Nanobody mutations against a Companilactobacillus bacteriocin immunity protein

The nanobody covered a mostly helical face of the target, a bacteriocin immunity protein from Companilactobacillus. This surface mixed tyrosines and leucines with acidic side chains and included a polar loop between helices.

Target sequence: MRKKNRLELLNLIDDVMSDTEGTSLIPVLEAFRTKIIAGYDNGALLDKMYYNIQHISLKDRNVNSDRIYDLLQFIDKSNVWHDLGKHLVKSR

Starting nanobody: QVQLVESGGGLVRTGGSLRLSCAASGSISRLNIMKWYRQAPGLQREWIATIFSRGRVNYASSVEGRFTGSRENEETVYLYLNNLEPEDTAVYYCEVVDFLRRQSYWGQGTQVTVSS

Computed backbone of the complex, before any changes:
């Protein structure tokens, strides 16, 4: 991941954490944040973060920040470039 | 399979108003956002608004103050077009981004024509 995109990702994570204090999302985001700072920012990590946020948000309605969708959109945009969020063109 | 249908387009005079609707059918997740775009002939598709799950709306500067987005429920959003100008003539498209399925879906569009 490019340095600019890593900084934006960390900012988006911090914005979500600010909106969701006291929820079960916080320890999960802190763990991913630590890995990203340490240089683990590949598509597999981003995909795992996406599904953890998705699962927690569906389960816990107290996790109710629209900033979550800014973060999830950013992950999907990155995955389009790294293949997981890119839908293969339908085979003919 | 999610199907997305825009409606509410039509012919209107300069200064007029329209309400566009975007309705998703099928099994759409409540973890979604809906976006409005428009495309005039010969131009690139332009993002105009994003309507978030909880009802927050972000607007492109070109339409802010004149257009208003709202969310009725998990499946349906509106776009209110006010003070329309001929430059607003376009096909208006809705996109839904489903964060459970990690897919987006597009409608076929609804034509808006603003006459002088």
């Amino acid at each position: 991941m490019r340095k600019k995109n890593r900084l934006e990702l960390l900012n988006l994570i911090d914005d979500v954490m600010s909106d969701t204090e006291g929820t079960s999302l916080i320890p999960v985001l802190e763990a991913f944040r630590t890995k990203i700072i340490a240089g683990y920012d590949n598509g597999a990590l981003l995909d795992k973060m996406y599904y953890n946020i998705q699962h927690i948000s569906l389960k816990d309605r107290n996790v109710n920040s629209d900033r979550i969708y800014d973060l999830l959109q950013f992950i999907d945009k990155s995955n389009v470039w790294h293949d997981l969020g890119k839908h293969l063109v339908k085979s003919r | 399979q999610v199907q997305l249908v825009e409606s509410g387009g039509g012919l209107v005079r300069t200064g007029g108003s329209l309400r566009l609707s975007c309705a998703a059918s099928g099994s759409i997740s409540r973890l979604n956002i809906m976006k409005w775009y428009r495309q005039a002939p010969g131009l690139q598709r332009e993002w105009i608004a994003t309507i978030f799950s909880r009802g927050r709306v972000n607007y492109a500067s070109s339409v802010e103050g004149r257009f208003t987005g709202s969310r009725e429920n998990e499946e349906t959003v509106y776009l209110y077009l006010n003070n329309l100008e001929p430059e607003d003539t376009a096909v208006y498209y809705c996109e839904v981004v489903d964060f459970l399925r990690r897919q987006s879906y597009w409608g076929q569009g609804t034509q808006v024509t603003v006459s002088s």

All structures and outcomes here came from computational prediction, not measurement, and real binding could differ. Residues are numbered sequentially along each chain, without an antibody numbering scheme. Each variant was built on and compared with the template, the best design up to that point.

R54->N, in the binder's CDR2, was predicted to weaken binding. The arginine had lain along the target's N64, S65 and D66, hydrogen bonding to the N64 backbone. Asparagine may have been too short to cover this loop, but the model could not place the variant reliably.

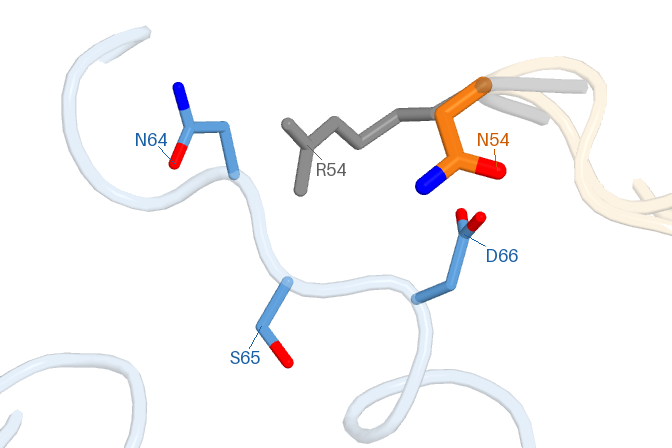
R54->N near target N64, S65 and D66, overlaid on the earlier pose, with the old side chain gray, the new one orange and target residues blue. Only one of the repeated predictions is pictured each time, with dashes for its possible hydrogen bonds; only those that persist from model to model count as bonds in the text.

With R30->K in CDR1, predicted binding was weaker. The arginine had hydrogen bonded to the backbone of target S57 and rested against R61 despite their like charges. Lysine kept the charge but gave no dependable pose, suggesting that charge alone was not enough.

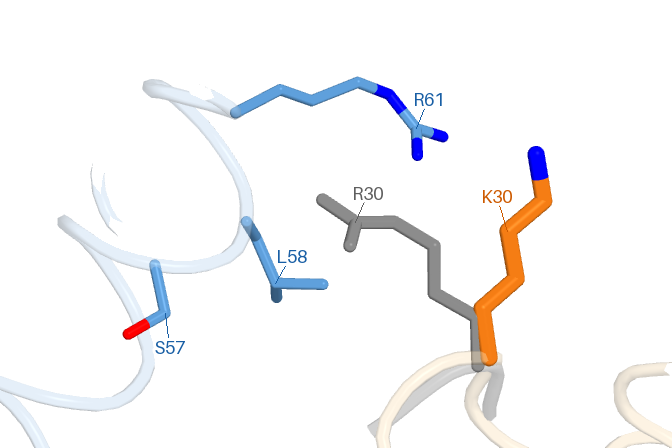
R30->K overlaid on the earlier pose, with target S57, L58 and R61.

Next door, L31->R made the nanobody less likely to bind, by the model. The leucine had only grazed target S57, and the variant's placement was uncertain, so the contacts offered little explanation.

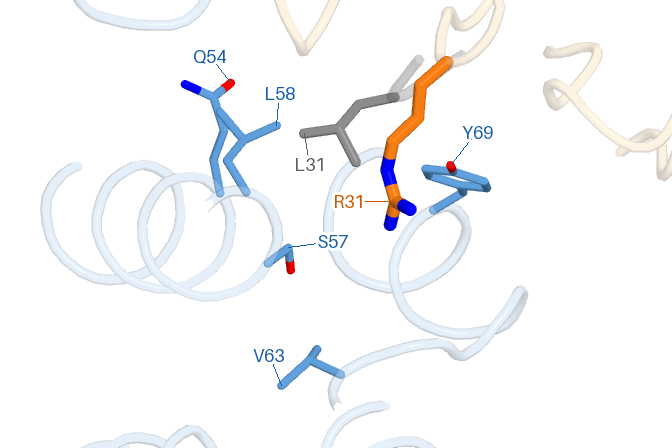
L31->R with target Q54, S57 and L58.

R30->Q was predicted to be harmful. Glutamine can donate hydrogen bonds, but it is shorter than arginine and may not have reached the target's S57 backbone. No trustworthy pose emerged to check this.

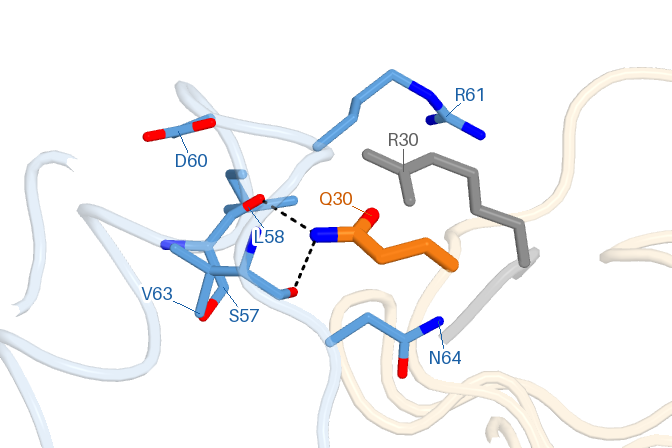
R30->Q with target S57, L58 and R61.

The R54->Y variant was predicted to bind much more tightly and became the template. The tyrosine still lay along target N64, S65 and D66 and kept the main-chain bond to D66, but its side chain now bonded to the backbone of V63 instead of N64. The pose shifted, bringing the binder's G55 and R56 backbones into hydrogen bonds with D66, and its S53 into one with target Y69. The rigid ring probably helped seat the whole of CDR2.

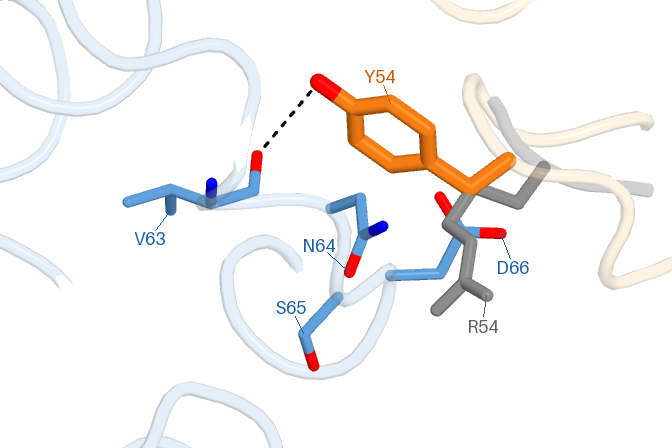
R54->Y with target V63, N64, S65 and D66.

R30->M weakened predicted binding sharply. In the new template, the arginine bonded to the backbones of target S57 and L58 and leaned on L58 and R61. Methionine offers a long chain but no hydrogen bond donor, and the model found no convincing pose.

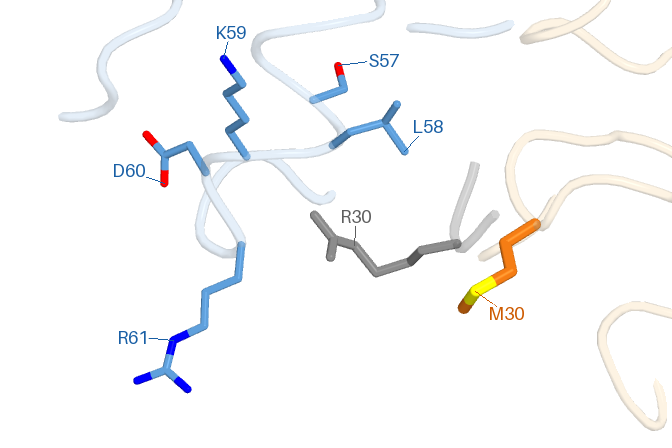
R30->M with target S57, L58 and R61.

By the model, R30->S was also far less likely to bind. Serine presumably could neither reach those backbone carbonyls nor cover target L58, although this pose too was unresolved.

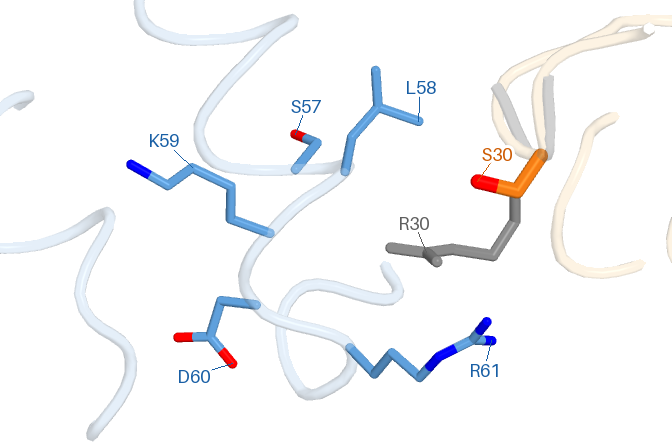
R30->S overlaid on the earlier pose, with target S57, L58 and R61.

F52->Y, in CDR2, was predicted to be helpful and was carried forward. Both rings sat against target D66 and Y69, and a contact with S91 disappeared. A hydroxyl might suit these polar surroundings, but it formed no new hydrogen bond, leaving the gain unexplained.

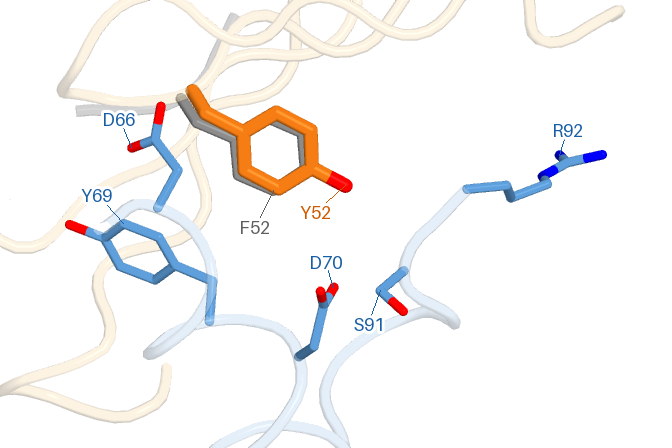
F52->Y with target D66, Y69 and S91.

The reversal Y54->R was predicted to bind far more weakly. The nanobody adopted a different pose, in which the arginine left the target's N64 to D66 stretch for Y50 and salt bridges with D47 and D76. This supported the idea that tyrosine held CDR2 in place, and showed that new salt bridges need not mean a better design.

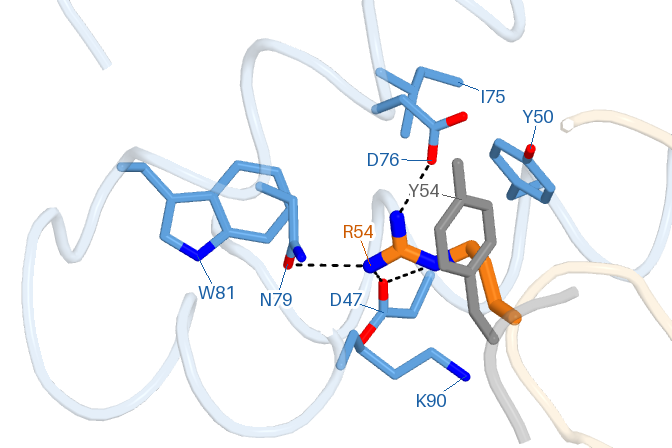
Y54->R with target D47, Y50 and D76, the old binder overlaid on the new pose.

S53->T and Y54->W in CDR2, together with F99->L in CDR3, gave much weaker predicted binding. In a shifted pose, the threonine lacked the serine's bonds to target D66 and Y69, and the tryptophan moved from the loop to Y69. The leucine made no lasting contact where phenylalanine had covered Y69, L72 and Q73. The binder's R102 also lost target Y50 and D76. No single mutation could be blamed.

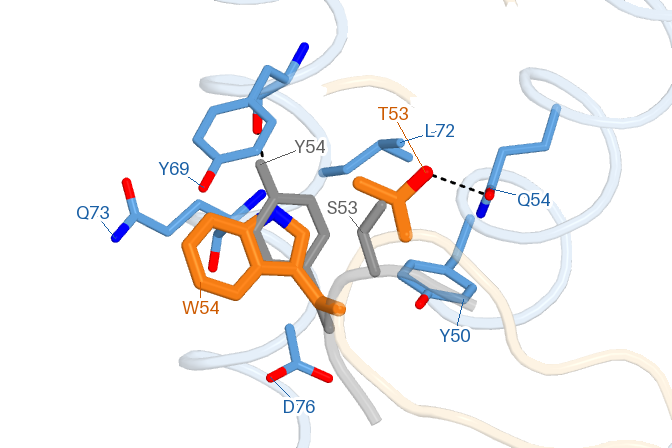
Y54->W and S53->T with target Y50, Y69 and Q73, the old binder overlaid on the new pose.

R30->L was predicted to bind more weakly. Leucine gave up the arginine's bonds to the target's S57 and L58 backbones and merely brushed Y69. The salt bridge from the binder's framework E74 to target R61 also went, and new hydrogen bonds to Q73 and D70 apparently did not compensate.

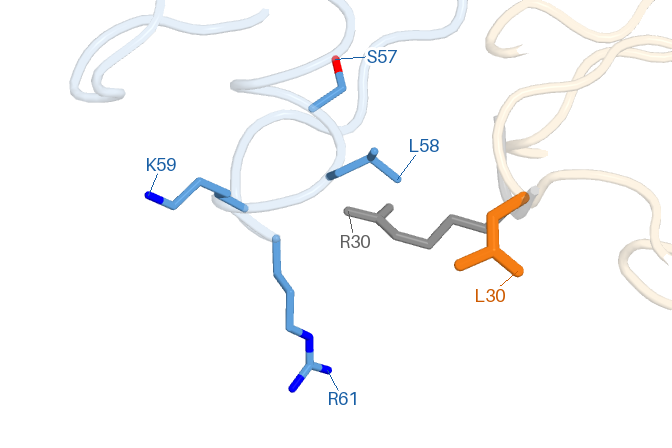
R30->L with target S57, L58 and R61.

For N32->S in CDR1, the predicted effect was strongly harmful. The asparagine's main chain had hydrogen bonded to target Y69, which serine scarcely touched, and binder E74 again parted from target R61. Since the lost hydrogen bond came from the backbone, the asparagine side chain may have been shaping CDR1.

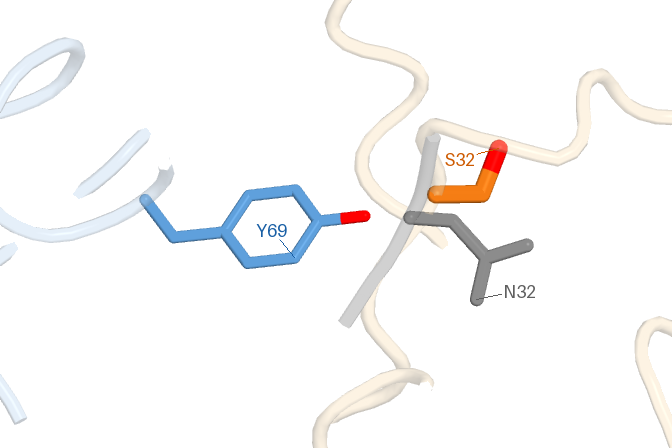
N32->S with target Y69.

R101->V, in CDR3, strengthened predicted binding and entered the template. Neither residue touched the target consistently, and the binder's K35, W47 and T50 lost contacts with target K90 and R92. The contacts did not account for the improvement, though a branched valine might have stiffened CDR3.

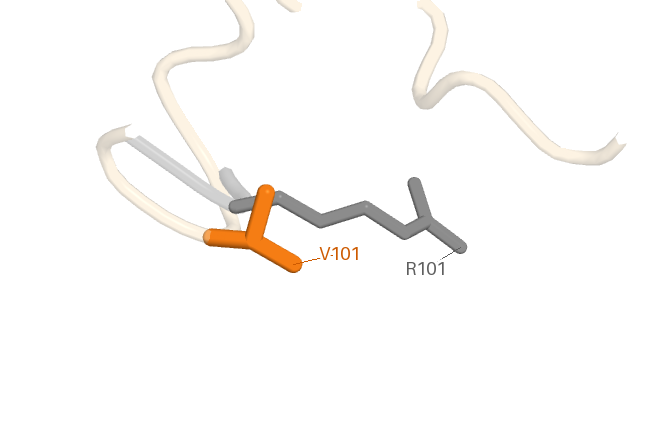
R101->V, with no target residue close enough to draw.

A variant combining R30->K, S53->H and F99->V, one mutation in each CDR, was much less likely to bind, by the model. The lysine had no stable contact, and the histidine lacked the serine's hydrogen bond to target Y69. The valine reached Y50 but no longer covered L72 or Q73. R30->K had been unfavorable alone, but the shares here could not be separated.

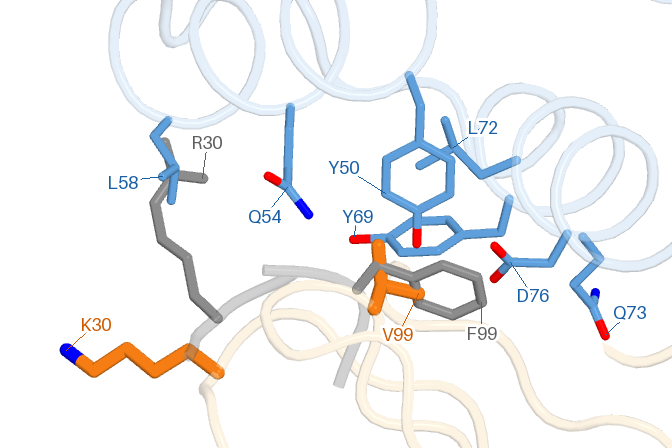
F99->V and R30->K with target Y50, L58, Y69 and L72.

S53->N was predicted to be harmless, with about the same binding, and the template was left unchanged. Asparagine kept the main-chain bond to target D66 and the contact with Y69, but not the hydrogen bond to Y69. That bond therefore seemed dispensable, or was offset by the binder's K35 bonding to target Q73 and its W47 and T50 regaining R92.

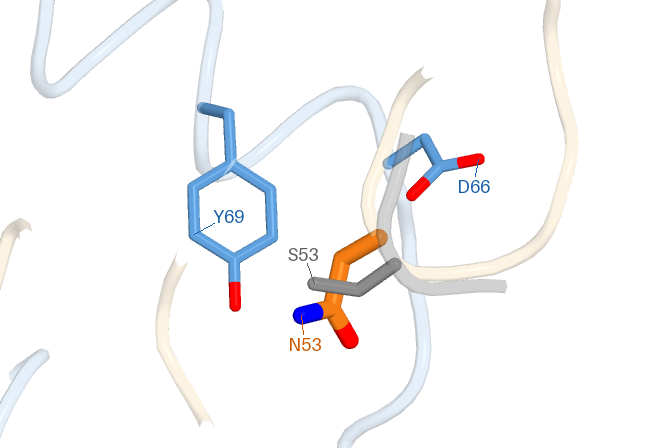
S53->N with target D66 and Y69.

I33->P in CDR1, with F99->L and R102->K in CDR3, was predicted to bind far more weakly. The pose shifted, though proline still touched target Y69. Leucine lost L72, Q73 and the main-chain bond to Q54, while lysine paired with D76 alone where arginine had also reached D47. Any of the mutations could have contributed.

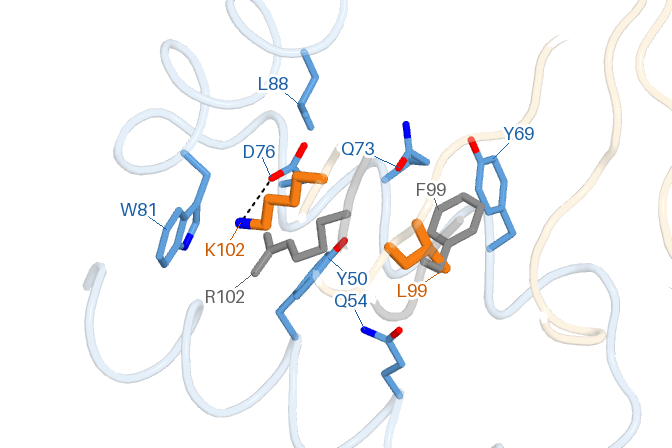
F99->L and R102->K with target Y50, Q54, Y69 and D76.

With Y52->F and S53->N in CDR2 and L100->I in CDR3, predicted binding was stronger, and all three were carried forward. Phenylalanine stayed against target D66 and Y69, asparagine made the same contacts as when tried alone, and isoleucine kept leucine's hold on Q54 and L58. The binder's I33 and K35 gained contacts with target Q73. Earlier, S53->N had been neutral and tyrosine had been preferred at 52, but L100->I was never tried alone, so the credit stayed with the combination.

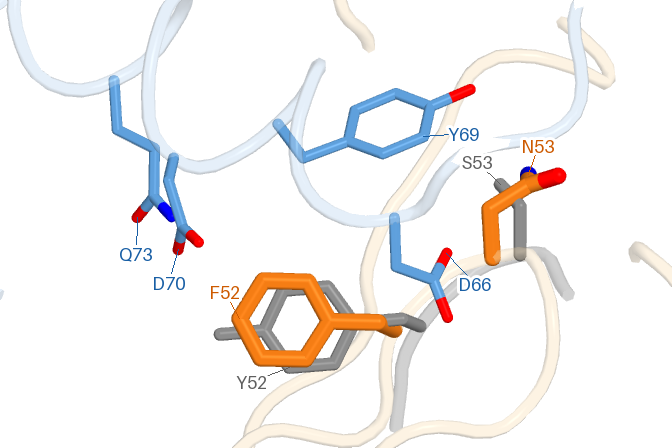
Y52->F and S53->N with target D66, Y69 and Q73.

L31->F, in CDR1, caused a large drop in predicted binding. Leucine by now nestled against target Q54, S57 and L58. The ring left L58 and reached I68, Y69 and L72, while the pose shifted and binder I33 lost target Q73. The extra bulk probably displaced the nanobody.

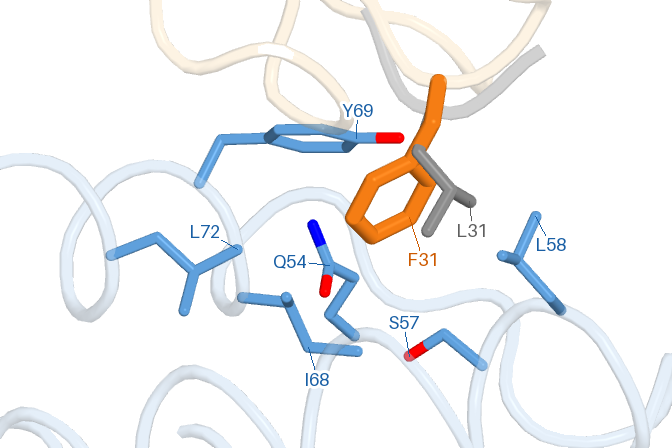
L31->F with target Q54, L58, Y69 and L72.

F99->Y, in CDR3, was predicted to be very harmful. The ring stayed on target Y69 and L72 and now hydrogen bonded to Q73. However, the binder's I33 and K35 lost Q73, and its R102 lost target D47. The hydroxyl may have competed for Q73 and disturbed the neighboring contacts.

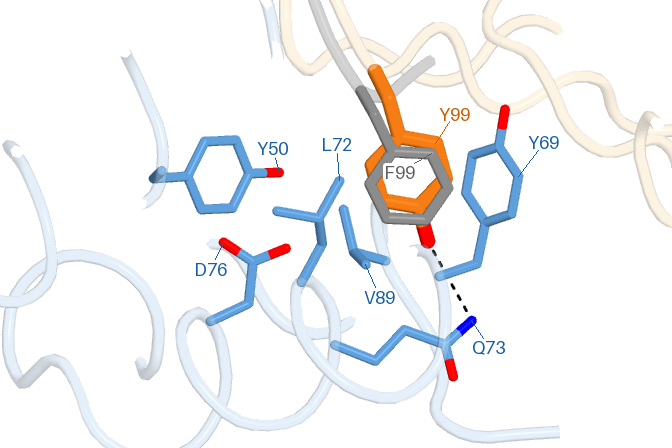
F99->Y with target Y69, L72 and Q73.

The best design overall carried S53->N, R54->Y, L100->I and R101->V, with position 52 back at phenylalanine. It had a confidently modelled interface and was predicted to bind far more tightly than the starting nanobody.

Final nanobody: QVQLVESGGGLVRTGGSLRLSCAASGSISRLNIMKWYRQAPGLQREWIATIFNYGRVNYASSVEGRFTGSRENEETVYLYLNNLEPEDTAVYYCEVVDFIVRQSYWGQGTQVTVSS

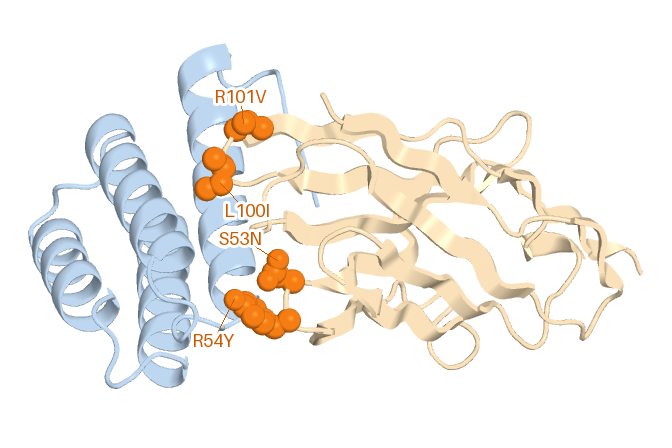
The final complex, with the target pale blue, the binder pale orange and side chains that differ from the start as orange spheres.

The predictions favored a binder that surrounded target Y69 with I33, F52, N53 and F99, with F99 also covering L72 and Q73. Along the target's N64 to D66 loop, they favored tyrosine at binder position 54, the largest single gain, with CDR2 main-chain bonds converging on D66. Arginine at 30 suited the target's S57 and L58 backbones better than every replacement tried, despite nearby R61. Aliphatic side chains at 31 and 100 fitted against target Q54 and L58. At the edges, binder R56 paired with target D70, R102 with D47 and D76, and E74 with R61, though none of these pairs was tested in isolation.

The predictions accepted phenylalanine or tyrosine at binder position 52 and serine or asparagine at 53, and preferred valine to arginine at 101. They disfavored replacing R30, arginine or phenylalanine at 31, serine at 32, asparagine or arginine at 54, and tyrosine at 99. Smaller aliphatic residues at 99 appeared only in combinations, all of which fared poorly.